# Changing a minibinder against a HigA antidote protein

The target is a HigA-family addiction module antidote protein from Alphaproteobacteria, or possibly one domain of it.

Target sequence: MRMMADQRDFPPLKPGIFLRDRVLRRPGSRITQEALADALDVSRFTVNQIVNGHRAITADMAVRLAFVLGTSPDLWLDMQKRVDLFEAGRRLAHEMPKLVKLRREEAQPFISGD

Starting binder sequence: SVADEVQRMFFAINNEEDQLKLGRLILEHEGQADEILTEAFKAIGMPDKDIEFIKEYLYDLMEEARKAQEAAEGGESQ

Predicted structure:
Amino acid sequence: MRMMADQRDFPPLKPGIFLRDRVLRRPGSRITQEALADALDVSRFTVNQIVNGHRAITADMAVRLAFVLGTSPDLWLDMQKRVDLFEAGRRLAHEMPKLVKLRREEAQPFISGD
Amino acid sequence: SVADEVQRMFFAINNEEDQLKLGRLILEHEGQADEILTEAFKAIGMPDKDIEFIKEYLYDLMEEARKAQEAAEGGESQ
């Protein structure tokens, strides 16, 4: 089954939601938002914004999460990158016809008018 | 492959219904789950520590699917 090609309209998993639902709320290993904020040396408000999907994970936060949770920073940034690309694609959908491809196969139709 | 499907579903899922589907997929291949999950993320160059971190979550999804299956069957017994 190769249905993933039709998934571009579904928002990808936000790393903050993954953090909330699967890391902090893991049965038998629960971590409070307050404990996470203390470990990360950030405000509880910052953690709350991230775990509710209202704040993106920055490179700084990815490094902090990696240290605290024992991952690479890339885990968090790769998940955030997928979200950022999806959201940018949706924002730019109406503007894409205005963009010009500079690769050889596309260079003529924009300017020639012929 | 099942490993390719797991990889794609992990990064594409964004709701509880799709998470349960991923859990069921893993459960269907339970006897090979460790190999399948490891293969899924090694294929994209993920470091071992990230793979082990994600596997905890994926085993949780499998267990949730197992409990849902058992509840459906167990509702007929004492």

All structures and binding outcomes here come from calculation, not from experiment.

## 1. Positions 11 and 12

The first variant changes the binder's phenylalanine 11 to leucine and alanine 12 to serine, both in helix 1. Phe11 rests against target Arg82, while Ala12 grazes target Pro11 and Pro12.

The pair comes out behind in the prediction and is dropped. Leu11 still meets Arg82 and forms a backbone hydrogen bond with target Leu13, and Ser12 touches target Phe10. A flat ring may suit arginine better than leucine does, though the serine could also be responsible.

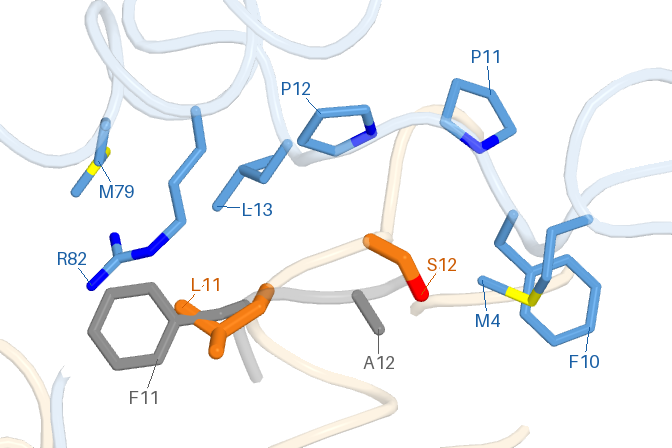
Phenylalanine 11 to leucine and alanine 12 to serine near target Phe10, Leu13 and Arg82, with old side chains gray, new ones orange and target residues blue. In every panel, a dashed line is a polar contact in that particular model; only those that persist from model to model count as bonds in the text.

## 2. Positions 19 and 49

Next come glutamine 19 to glutamate in helix 2 and lysine 49 to proline in helix 4. Gln19 hydrogen-bonds to target Arg22. Lys49 lies against target Thr71 and Ser72, bonding to the Thr71 backbone.

The calculation favors this variant, which becomes the best design so far. The local contacts do not explain why: Glu19 sits near the like-charged target Asp21, and Pro49 only brushes target Gly70. The benefit may lie elsewhere, as binder Phe10 and Ile13 reach target Leu13 and binder Phe53 gains a backbone hydrogen bond to Arg22. Phe53 does lose target Val23, and binder Glu64 loses its salt bridge to Arg22.

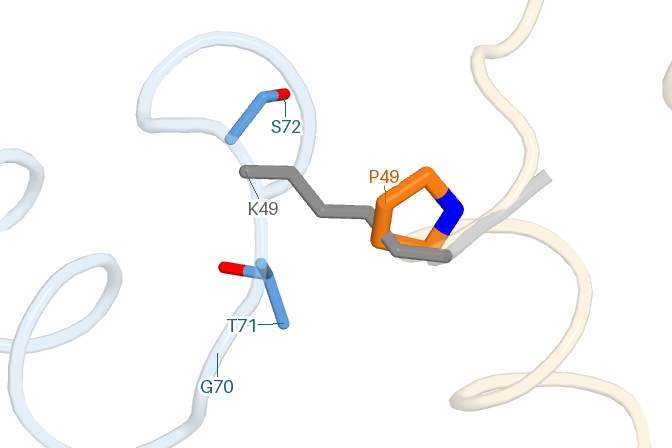
Lysine 49 to proline beside target Gly70, Thr71 and Ser72.

## 3. Positions 12 and 53

This variant changes alanine 12 to glutamine and phenylalanine 53 to isoleucine. Ala12 now has no lasting target contact, whereas Phe53, in helix 4, nestles among target Phe18, Arg22, Leu69, Thr71, Leu75 and Trp76.

It falls far behind in the prediction. Gln12 skims target Arg8 and Phe10, and Ile53 keeps only Arg22 and Thr71. The likely cause is that isoleucine, although hydrophobic, is too short to fill the pocket.

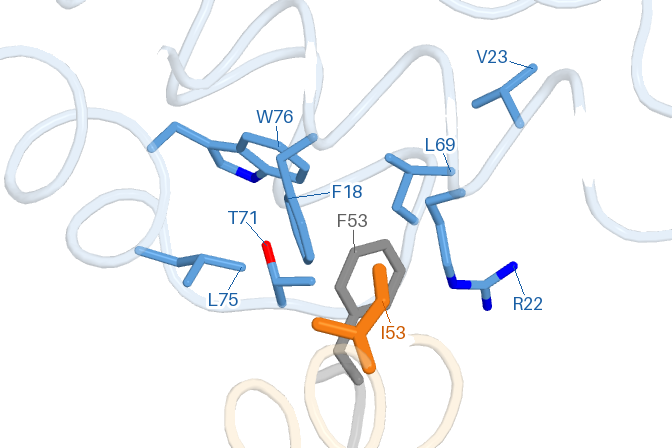
Phenylalanine 53 to isoleucine among target Phe18, Arg22, Leu69, Thr71, Leu75 and Trp76.

## 4. Positions 19 and 47

The changes are glutamate 19 to aspartate and, in a loop, proline 47 to arginine. Glu19 lies near target Asp21, and Pro47 lightly touches target Ser72.

The calculation strongly disfavors them and cannot place the binder reliably, so new contacts are unknown. Aspartate retains the negative charge, and removing proline may loosen the loop before helix 4, but their effects cannot be separated.

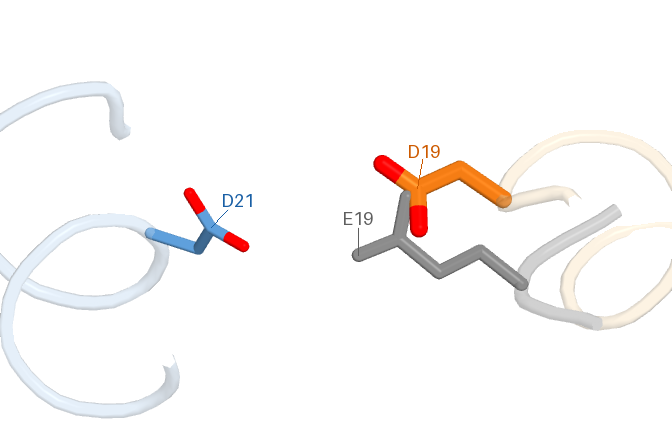
Glutamate 19 to aspartate near target Asp21, overlaid on the earlier design's pose.

## 5. Position 14

A single change takes asparagine 14 to glutamine. This loop residue sits against target Pro11.

Glutamine comes out ahead in the prediction and is kept. It also rests on Pro11, while binder Ile54 picks up target Phe18. The longer side chain may let the binder settle a little differently, but the contacts offer no firm explanation.

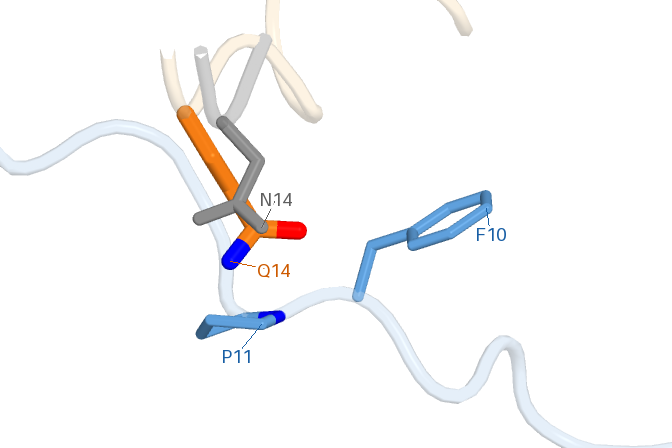
Asparagine 14 to glutamine beside target Phe10 and Pro11.

## 6. Positions 46 and 53

Here the changes are methionine 46 to glutamate and phenylalanine 53 to alanine. Met46, in a loop, just reaches target Leu75, and Phe53 fills the pocket around target Phe18 and Trp76.

The variant lands far behind in the prediction, without a trustworthy bound arrangement. Alanine would leave the pocket largely empty, which fits the isoleucine result. A new charge beside Leu75 may add to the cost.

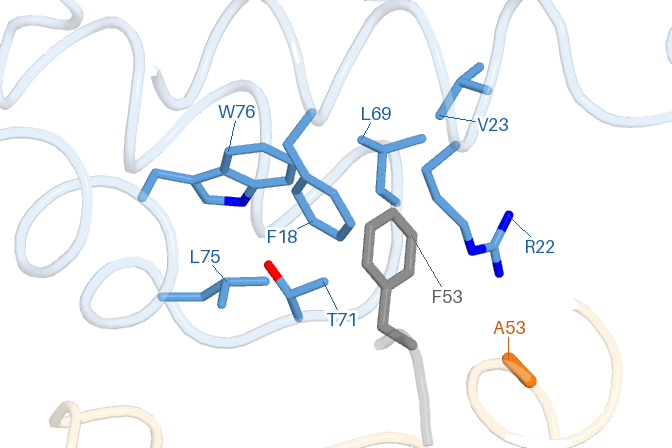
Phenylalanine 53 to alanine among target Phe18, Leu69, Leu75 and Trp76, overlaid on the earlier design's pose.

## 7. Positions 11 and 14

This variant combines phenylalanine 11 to glutamate with glutamine 14 to methionine. Phe11 leans on target Arg82 and shares a backbone hydrogen bond with target Leu13, while Gln14 touches target Pro11.

The pair is heavily disfavored by the calculation, and the binder shifts position. Glu11 holds no stable contact, Met14 meets target Phe10, and binder Phe10 loses target Leu13, Phe18 and Met79. New salt bridges from binder Glu19 and Glu64 to target Arg22 apparently cannot replace that hydrophobic packing.

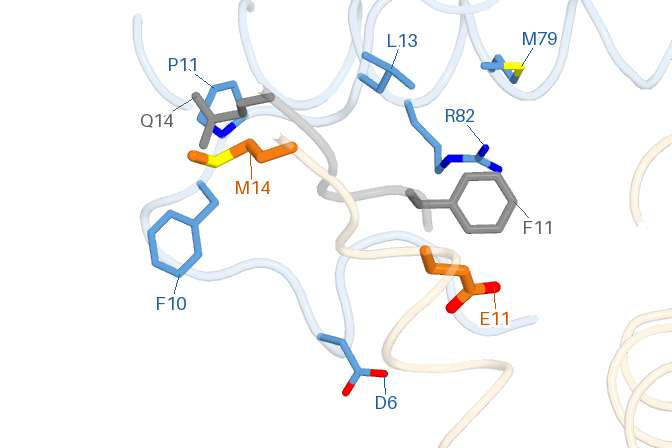
Phenylalanine 11 to glutamate and glutamine 14 to methionine near target Phe10, Pro11, Leu13 and Arg82.

## 8. Positions 56 and 57

Helix 4 receives glutamate 56 to glutamine and tyrosine 57 to aspartate. Glu56 forms salt bridges with target Arg22 and Arg26, and Tyr57 covers target Phe18 and Arg22.

This comes out far behind in the prediction, with the binder's placement uncertain. Glutamine lacks the charge for salt bridges, and aspartate lacks a ring to cover Phe18, so either change could be costly.

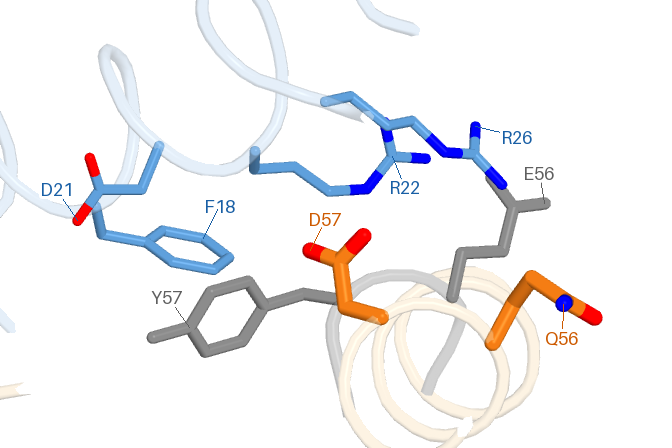
Glutamate 56 to glutamine and tyrosine 57 to aspartate near target Phe18, Arg22 and Arg26, overlaid on the earlier design's pose.

## 9. Position 24

In helix 2, the change is arginine 24 to lysine. Arg24 has no regular partner on the target.

The prediction stays about level, and arginine remains. Lys24 likewise stays clear of the target, although binder Asp60 loses touch with target Pro27. Keeping the same charge away from the interface probably disturbs little.

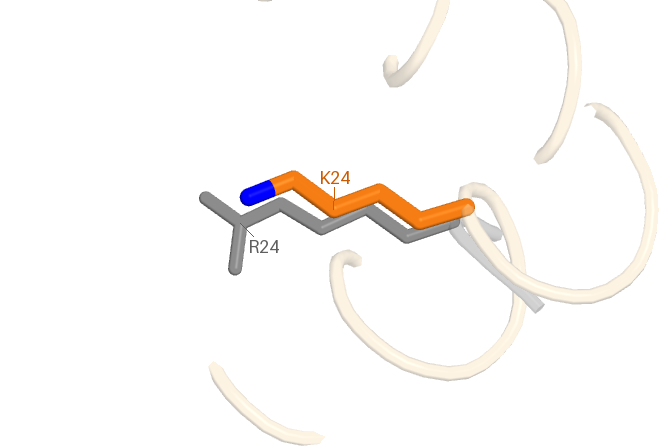
Arginine 24 to lysine, with no target residue close enough to draw.

## 10. Positions 19 and 46

Now glutamate 19 to lysine accompanies methionine 46 to tyrosine. Glu19 neighbors target Asp21, and Met46 grazes target Leu75.

Favored by the calculation, this becomes the best design so far. Lys19 forms a salt bridge with Asp21, despite lying near the positive target Arg20. Tyr46 rests on Leu75 and hydrogen-bonds to target Asp78. Binder Tyr57 also reaches Asp21, while Ile54 and Glu56 lose some packing. Turning repulsion into attraction is a plausible benefit, but the tyrosine could contribute too.

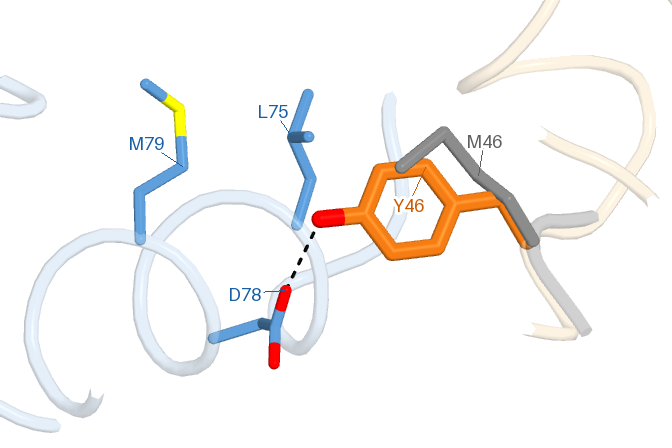
Methionine 46 to tyrosine beside target Leu75, Asp78 and Met79.

## 11. Positions 50 and 64

Both changes lie in helix 4: aspartate 50 to glutamate and glutamate 64 to tyrosine. Asp50 hydrogen-bonds to the side chain and backbone of target Ser72 and touches target Leu75. Glu64 brushes target Pro27.

The variant trails in the prediction. Glu50 keeps those contacts and adds target Thr71, while Tyr64 finds no lasting partner. The contacts leave the decline unexplained, although glutamate's extra flexibility or the lost charge at 64 might matter.

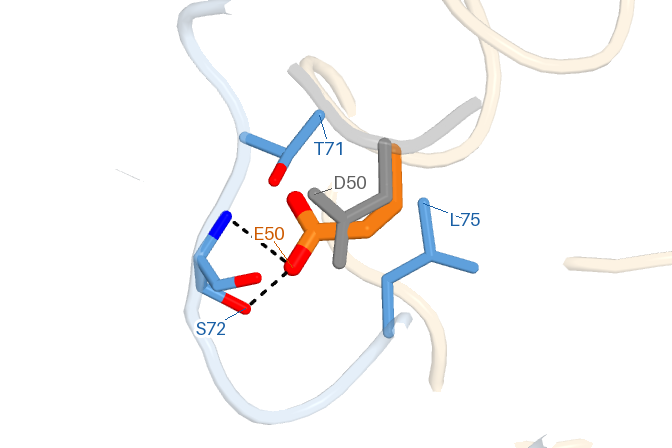
Aspartate 50 to glutamate beside target Thr71, Ser72 and Leu75.

## 12. Position 13

This variant shortens a loop residue, changing isoleucine 13 to valine. Ile13 sits against target Leu13.

The calculation has no real preference, so isoleucine stays. Valine still reaches the same leucine, suggesting that either branched hydrophobic side chain is enough.

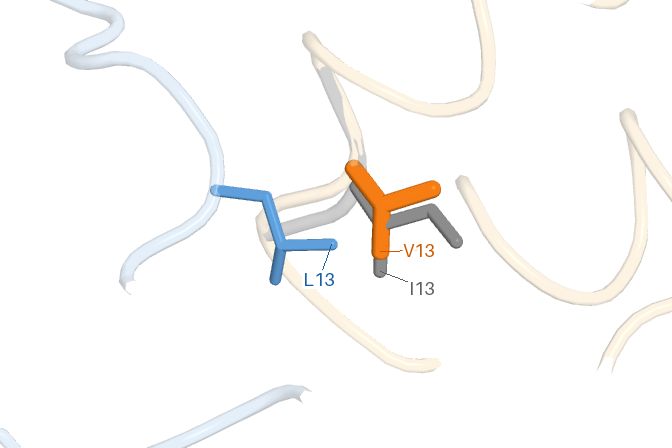
Isoleucine 13 to valine beside target Leu13.

## 13. Position 57

The only change is tyrosine 57 to valine. Tyr57 spreads across target Phe18, Asp21 and Arg22.

Valine comes out behind in the prediction. It keeps Phe18 and Arg22 but no longer reaches Asp21. Because this change stands alone, the cost belongs to position 57, where a broad ring probably covers the surface better.

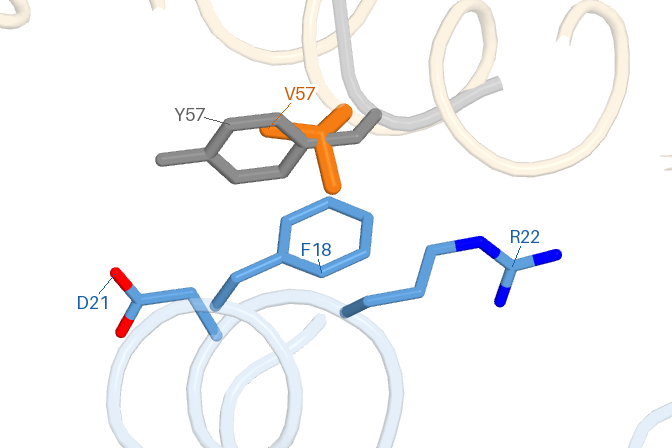
Tyrosine 57 to valine near target Phe18, Asp21 and Arg22.

## 14. Positions 19 and 60

Next are lysine 19 to tryptophan and, in helix 4, aspartate 60 to glutamine. Lys19 pairs with target Asp21, while Asp60 pairs with target Arg26 and touches target Pro27.

The calculation strongly disfavors the variant and yields no dependable complex. Both changes remove a charge used in a salt bridge, and tryptophan adds bulk, any of which might explain the result.

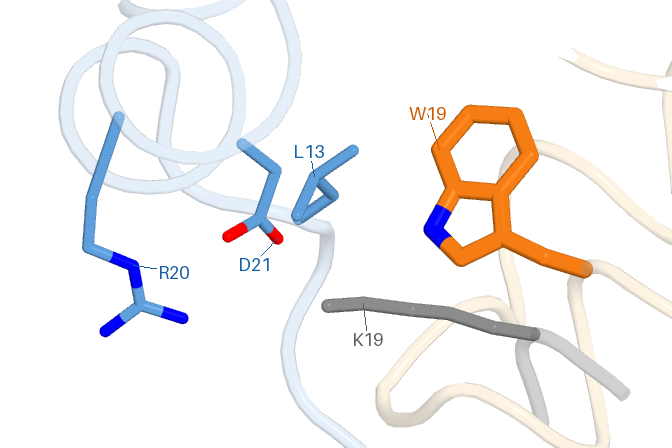
Lysine 19 to tryptophan near target Leu13, Arg20 and Asp21, overlaid on the earlier design's pose.

## 15. Positions 45 and 46

One loop takes glycine 45 to asparagine and tyrosine 46 to methionine. Gly45 has no persistent target contact, while Tyr46 lies against target Leu75 and bonds to target Asp78.

The prediction is essentially unchanged, and neither change is kept. Asn45 stays off the target and Met46 merely skims Leu75, though binder Phe53, Ile54 and Glu56 gain packing. Tyrosine therefore looks dispensable, hinting that Lys19 supplied more of variant 10's gain.

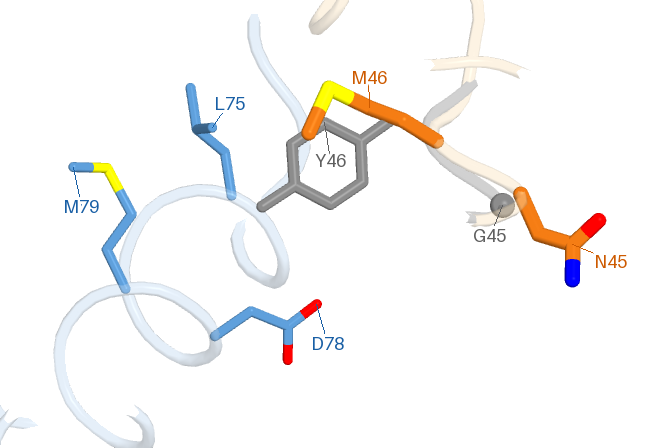
Tyrosine 46 to methionine and glycine 45 to asparagine near target Leu75, Asp78 and Met79.

## 16. Position 14

This variant returns glutamine 14 to asparagine. Gln14 now both touches target Pro11 and hydrogen-bonds to its backbone.

The two come out about even in the prediction, and glutamine stays. Asn14 keeps the hydrogen bond and leans on target Phe10. Glutamine's earlier advantage thus seems to depend on the rest of the binder.

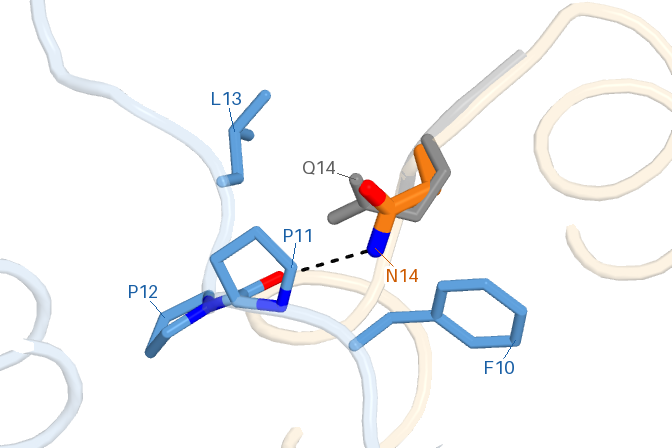
Glutamine 14 to asparagine near target Phe10, Pro11, Pro12 and Leu13.

## What this target wants from a binder

The best design overall is variant 10, carrying Gln14, Lys19, Tyr46 and Pro49. It comes out far ahead of the starting design in the prediction, and its interface is modelled with confidence.

Final binder sequence: SVADEVQRMFFAIQNEEDKLKLGRLILEHEGQADEILTEAFKAIGYPDPDIEFIKEYLYDLMEEARKAQEAAEGGESQ

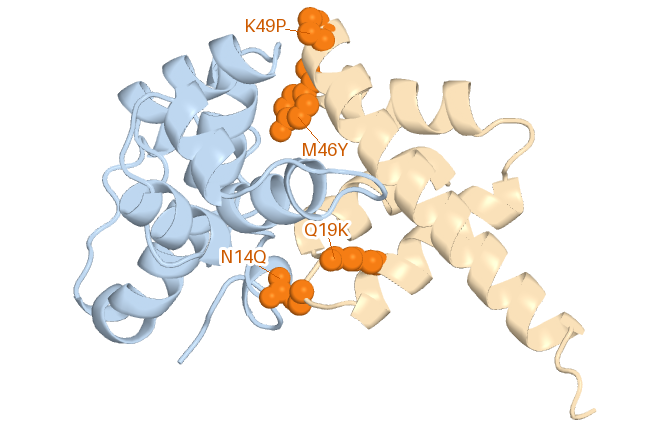
The final complex, with the target pale blue, the binder pale orange and side chains that differ from the start as orange spheres.

The predictions favor aromatic rings at the heart of the interface. Binder Phe53 fills the pocket lined by target Phe18, Leu69 and Trp76, and binder Tyr57 covers the neighboring surface. From helix 1, Phe10 meets target Leu13, Phe18 and Met79, while Phe11 rests on target Arg82. Only Tyr57 was tested alone.

Around this core, the favored design matches charges: binder Glu56 and Asp60 face the target's Arg22 and Arg26 patch, and Lys19 faces target Asp21. Binder Asp50 hydrogen-bonds to target Ser72. There appears to be room for either isoleucine or valine at binder position 13, either amide at 14, and tyrosine or methionine at 46.

The predictions argue against shrinking the rings at 11, 53 or 57, replacing them with acids, or neutralizing the charges paired with target Arg26, although most of that evidence comes from combined changes.